# An antibody Fv against a ParE-like toxin domain

The target was a type II bacterial toxin-antitoxin system ParE-like toxin domain-containing protein from Bacillota.

Target sequence: MYELVVLNSAAKQLSKFDKPVRNKIIAVLGEIAANPFIGDRLKGDLATLYSYHLKAAGVEYRIAYQIKEQEVVVIVM

Starting Fv, numbered sequentially along each chain: VH: EVQLVQSGAEVKKPGASVKVSCKASGYNFTFHPIHWVRQAPGQGLEWIGYIFVEFDINTYRRKFQGRVTMTADTSTSTVYMELSSLRSEDTAVYYCARLYLGGDDDDPSDYWGQGTLVTVSS VL: DVQVTQSPSSLSASVGDRVTITCRSSQSLYDSRGGNDLSWYLHKPGKAPQLLIYETSNRASGVPDRFSGSGSGTDFTLTISSLQPEDFATYYCQQIDYNRATFGQGTKVEIK

All structures were predicted, and effects on binding were computed from their interfaces rather than measured.

## Round 1: VH F31I

With VH F31I in place, predicted binding fell. In CDR-H1, phenylalanine had rested against the target's helical residues S15 and R22. Isoleucine kept only S15, probably because it lacked the ring's reach. The starting Fv remained the parent sequence.

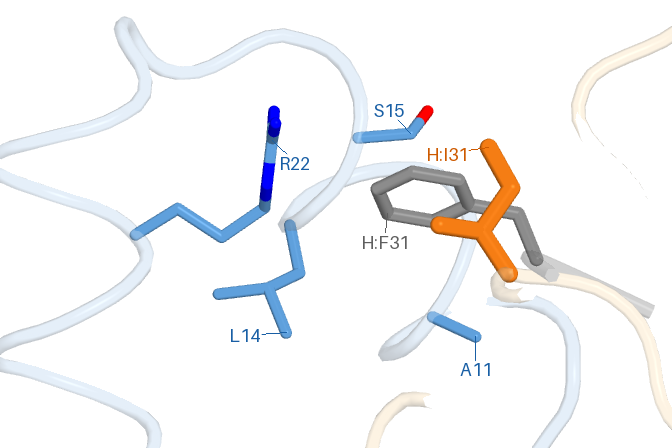
VH F31I, with the old side chain gray, the new one orange, and target A11, L14, S15 and R22 blue. Throughout, dashed lines are the polar contacts of just the one model drawn; some don't hold up in repeat predictions, and the text doesn't count them.

## Round 2: VH F55H and VH G102L

Together, VH F55H and G102L seemed to hurt predicted binding severely and were discarded. In CDR-H2, F55 had covered a hydrophobic patch of target V6, A11, L14, I26 and L29, while G102 in CDR-H3 had grazed target N8. The variant could not be placed reliably. Histidine's polarity, leucine's bulk or both may have been responsible.

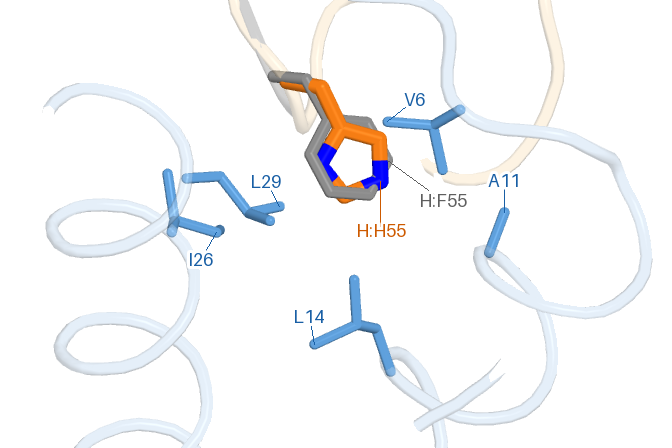
VH F55H, laid onto the parent's pose, near target V6, A11, L14, I26 and L29.

## Round 3: VH F31E

Bearing VH F31E, the Fv was predicted to bind about as strongly as before. Glutamate traded packing on target S15 and R22 for a salt bridge to R22. Elsewhere, VH D104 paired with target K12, and VH F55 lost target A11. Gains and losses apparently balanced, and the parent sequence kept F31.

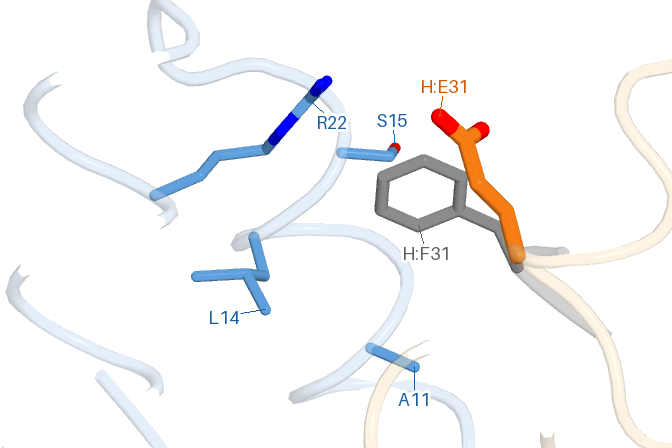
VH F31E beside target S15 and R22.

## Round 4: VH I57V

The VH I57V mutation sharply reduced predicted affinity and was dropped. This CDR-H2 isoleucine had leaned on target L4, a strand residue, and valine gave no dependable complex. The side chains differ by only one carbon, suggesting that hydrophobic reach mattered here.

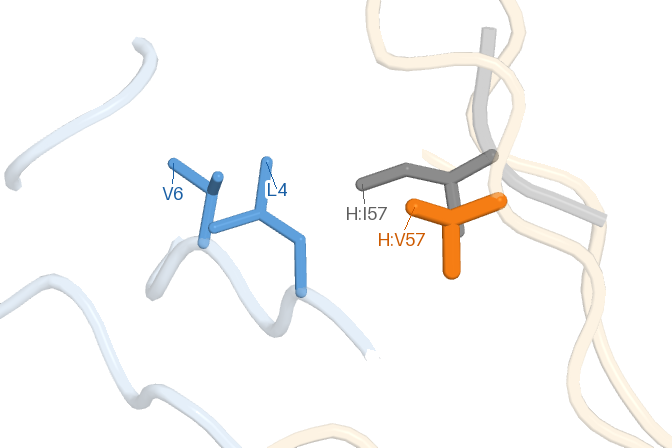
VH I57V beside target L4 and V6.

## Round 5: VH E54T and VH D105Y

With VH E54T and D105Y in place, modelled binding fell steeply, and neither was kept. E54 in CDR-H2 had formed a salt bridge with target R22 and touched I26, while D105 in CDR-H3 had skimmed target N8 and K12. The variant's placement was uncertain, and the mutations' effects could not be separated.

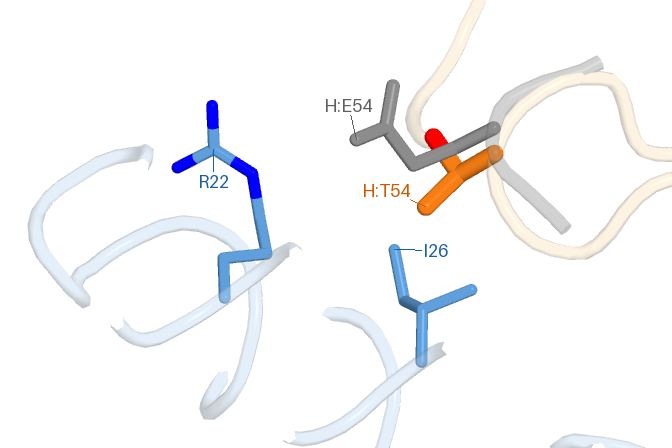
VH E54T, laid onto the parent's pose, near target R22 and I26.

## Round 6: VH F55V and VL Y98F

VH F55V with VL Y98F appeared to hurt predicted binding greatly, so the parent sequence stood. Valine offered less surface to the hydrophobic patch, while phenylalanine removed the hydroxyl from a CDR-L3 ring that had lain against target K68 and V73. Either loss could have contributed, but no trustworthy structure emerged.

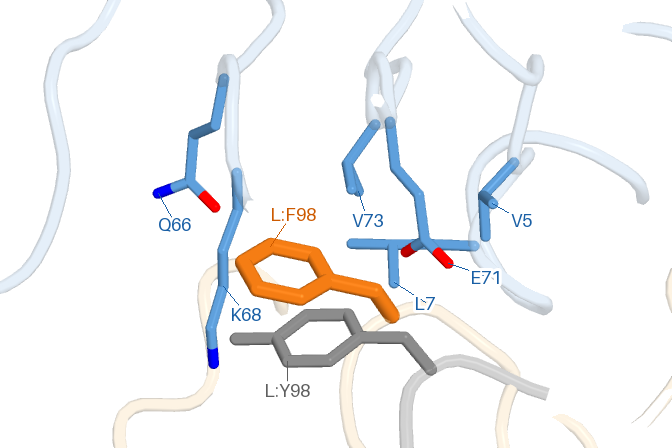
VL Y98F near target K68, E71 and V73.

## Round 7: VL Y98R

Bearing VL Y98R, the Fv was predicted to bind more strongly. Arginine gave up tyrosine's packing on target K68, kept V73 and formed salt bridges with E69 and E71. Matching these acidic residues plausibly outweighed the loss of VL R33's packing on target I75. The variant became the parent sequence.

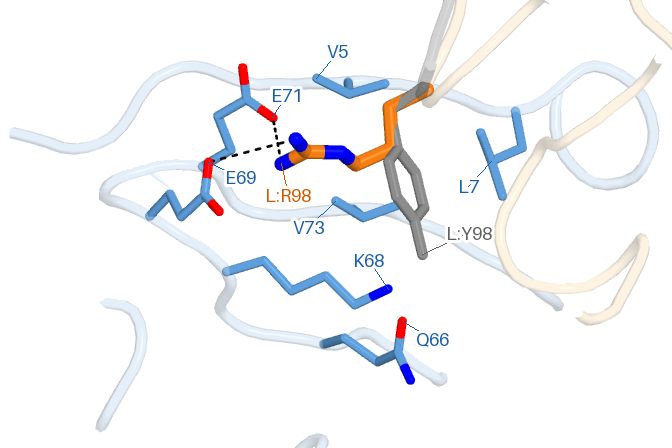
VL Y98R near target K68, E69, E71 and V73.

## Round 8: VH F55V

The VH F55V mutation alone reduced predicted affinity and was not kept. Valine retained target V6 but lost A11, L14, I26 and L29. It was probably too small to span the patch, even with VH F52 now also touching target V6.

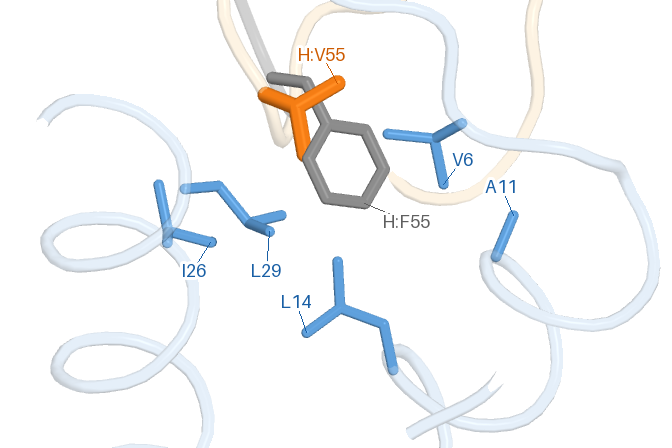
VH F55V near target V6, A11, L14, I26 and L29.

## Round 9: VH I57E

With VH I57E in place, computed binding fell sharply, and the parent sequence kept isoleucine. No reliable arrangement was found, but a carboxylate would be a poor partner for target L4. Together with the valine result, this suggested a need for both size and nonpolar character.

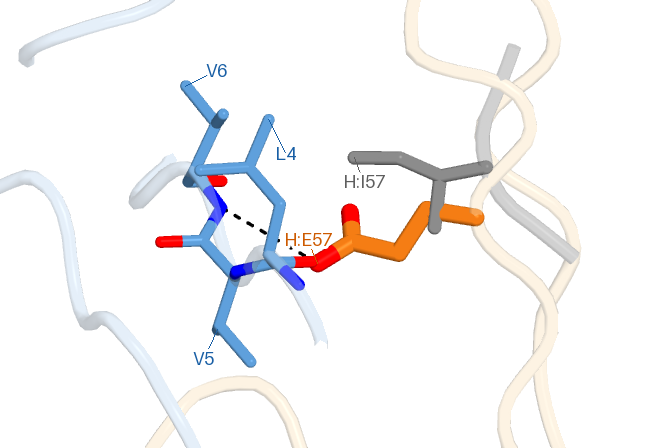
VH I57E beside target L4, V5 and V6.

## Round 10: VL R33F

VL R33F seemed to help predicted binding and joined the parent sequence. The CDR-L1 arginine had only brushed target L7 and I75, whereas phenylalanine settled against L46, L49 and I75. An uncharged ring presumably suited these aliphatic side chains better.

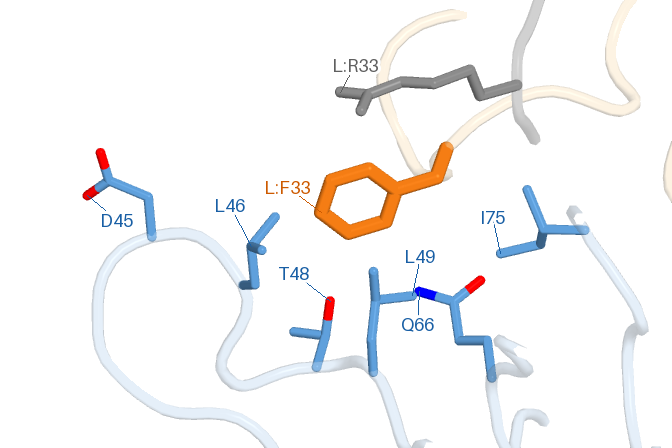
VL R33F near target L46, L49 and I75.

## Round 11: VL R98Y

Bearing the VL R98Y reversion, the Fv bound with essentially unchanged predicted strength. Tyrosine gave up the salt bridges to target E69 and E71 but contacted L7, K68 and V73, while VH T59 gained a hydrogen bond to target E3. Arginine's earlier advantage thus seemed to depend on context, since VL F33 was now present. The parent sequence retained R98.

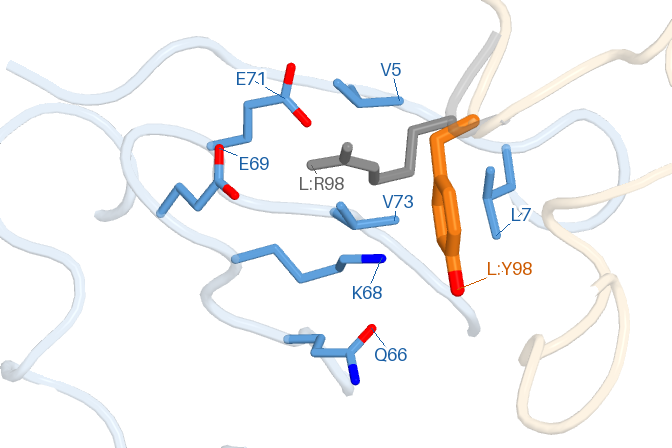
VL R98Y near target L7, K68, E69, E71 and V73.

## Round 12: VH F55L

The VH F55L mutation was roughly neutral for predicted affinity and was not adopted. Leucine held target V6, L14 and I26 but lost A11 and L29, while VH L101 gained contact with target N8. Unlike valine, leucine apparently filled enough of the patch.

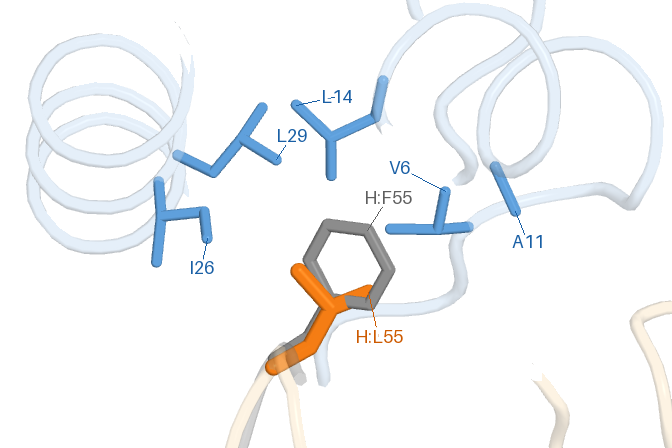
VH F55L near target V6, A11, L14, I26 and L29.

## Round 13: VL R98I

With VL R98I in place, predicted binding dropped heavily, so arginine stayed. The model gave no convincing complex. Isoleucine could neither pair with target E69 and E71 nor offer tyrosine's broad ring, which may explain the loss.

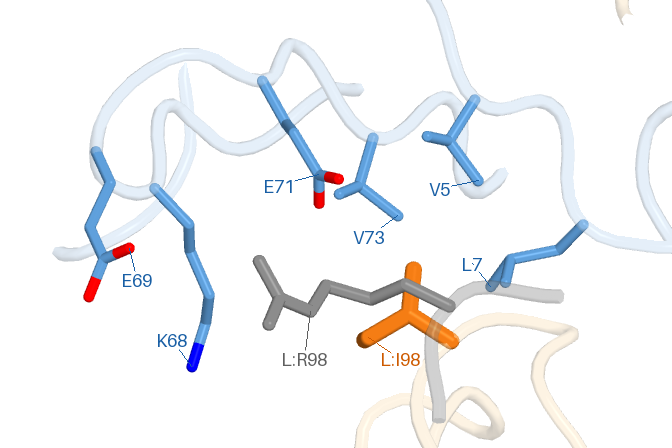
VL R98I near target E69, E71 and V73.

## Round 14: VL Q27P

VL Q27P seemed not to matter for predicted binding and was left out. Neither glutamine nor proline at this CDR-L1 position touched the target consistently.

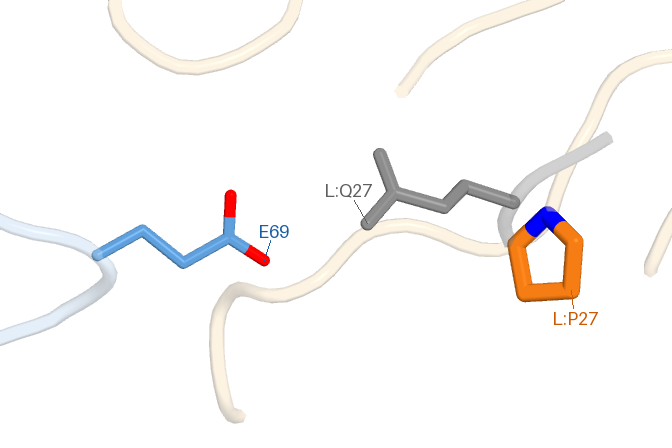
VL Q27P shown with target E69.

## Round 15: VH Y50F

Bearing VH Y50F, the Fv was predicted to bind less strongly. The CDR-H2 tyrosine had only grazed target V5, and phenylalanine made no lasting contact. However, VL N99 also lost its packing on target V5, and VL R100 its salt bridge to target E71. The hydroxyl may have helped position CDR-L3, and tyrosine was retained.

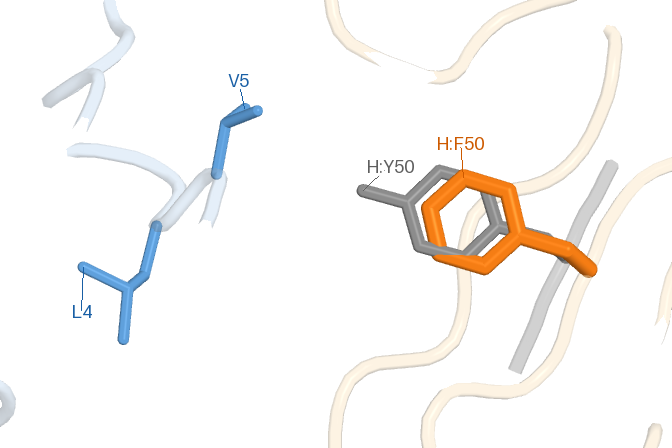
VH Y50F beside target L4 and V5.

## Round 16: VH E54M and VL L29V

The VH E54M and VL L29V mutations together enhanced predicted affinity, and both entered the parent sequence. Methionine exchanged glutamate's salt bridge with target R22 for nonpolar contact with target A11. Neither residue at VL 29, in CDR-L1, engaged the target steadily, though an effect on loop shape was possible. Neither mutation was tested alone, so neither could be credited.

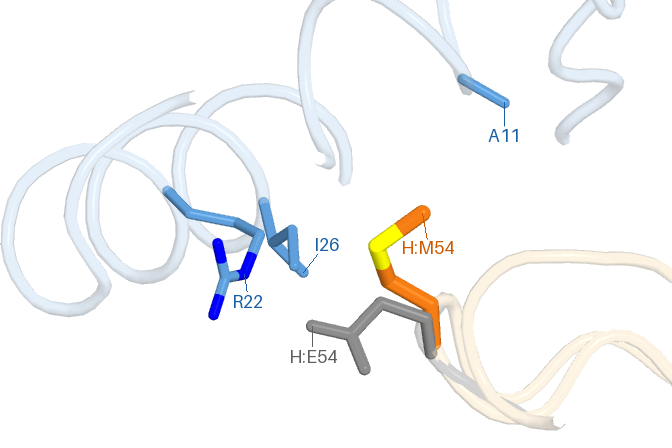
VH E54M near target A11, R22 and I26.

## Round 17: VL G35H

With VL G35H in place, predicted binding stayed about level. In CDR-L1, histidine pressed against target L7, which glycine had scarcely reached. Meanwhile, VL R98 lost both its packing and its like-charge proximity to target K68. These changes apparently offered no net benefit, and glycine stayed.

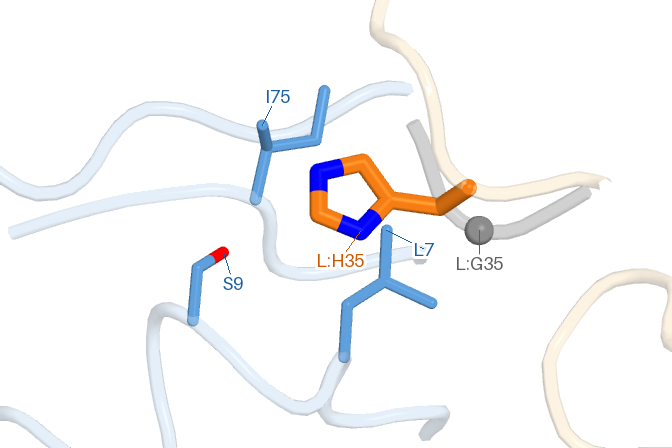
VL G35H near target L7, S9 and I75.

## The final sequence and what the predictions favored

The best design was that of round 16, carrying VH E54M and VL L29V, R33F and Y98R. Its predicted binding was far better than that of the starting Fv.

Final sequence: VH: EVQLVQSGAEVKKPGASVKVSCKASGYNFTFHPIHWVRQAPGQGLEWIGYIFVMFDINTYRRKFQGRVTMTADTSTSTVYMELSSLRSEDTAVYYCARLYLGGDDDDPSDYWGQGTLVTVSS VL: DVQVTQSPSSLSASVGDRVTITCRSSQSVYDSFGGNDLSWYLHKPGKAPQLLIYETSNRASGVPDRFSGSGSGTDFTLTISSLQPEDFATYYCQQIDRNRATFGQGTKVEIK

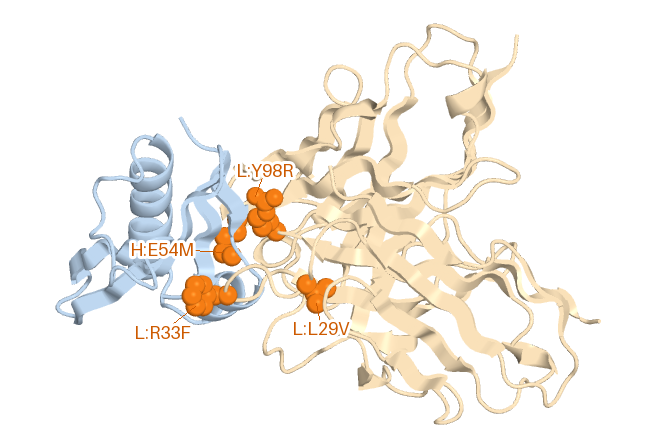
The final complex, with the target pale blue, the Fv pale orange and side chains differing from the start as orange spheres.

The predictions favored substantial hydrophobic side chains on the target's nonpolar surfaces: phenylalanine or leucine at VH 55 for target V6, L14 and I26, isoleucine at VH 57 for target L4, and phenylalanine at VL 33 for target L46, L49 and I75. VH F52 and M54 both met target A11, although methionine was assessed only alongside VL V29.

Around these, VH D106 paired with target K12, and VL R100 with target E3 and E71. Hydrogen bonds joined VL N99 to the backbone of target V6, and the VH G102 backbone to target N8. Either an aromatic ring or a complementary charge served at VH 31 (phenylalanine or glutamate) and, with VL F33 present, at VL 98 (tyrosine or arginine).

The predictions disfavored isoleucine at VH 31 or VL 98, valine at VH 55 or 57, glutamate at VH 57, and removal of the VH Y50 hydroxyl, even though that tyrosine made little direct contact.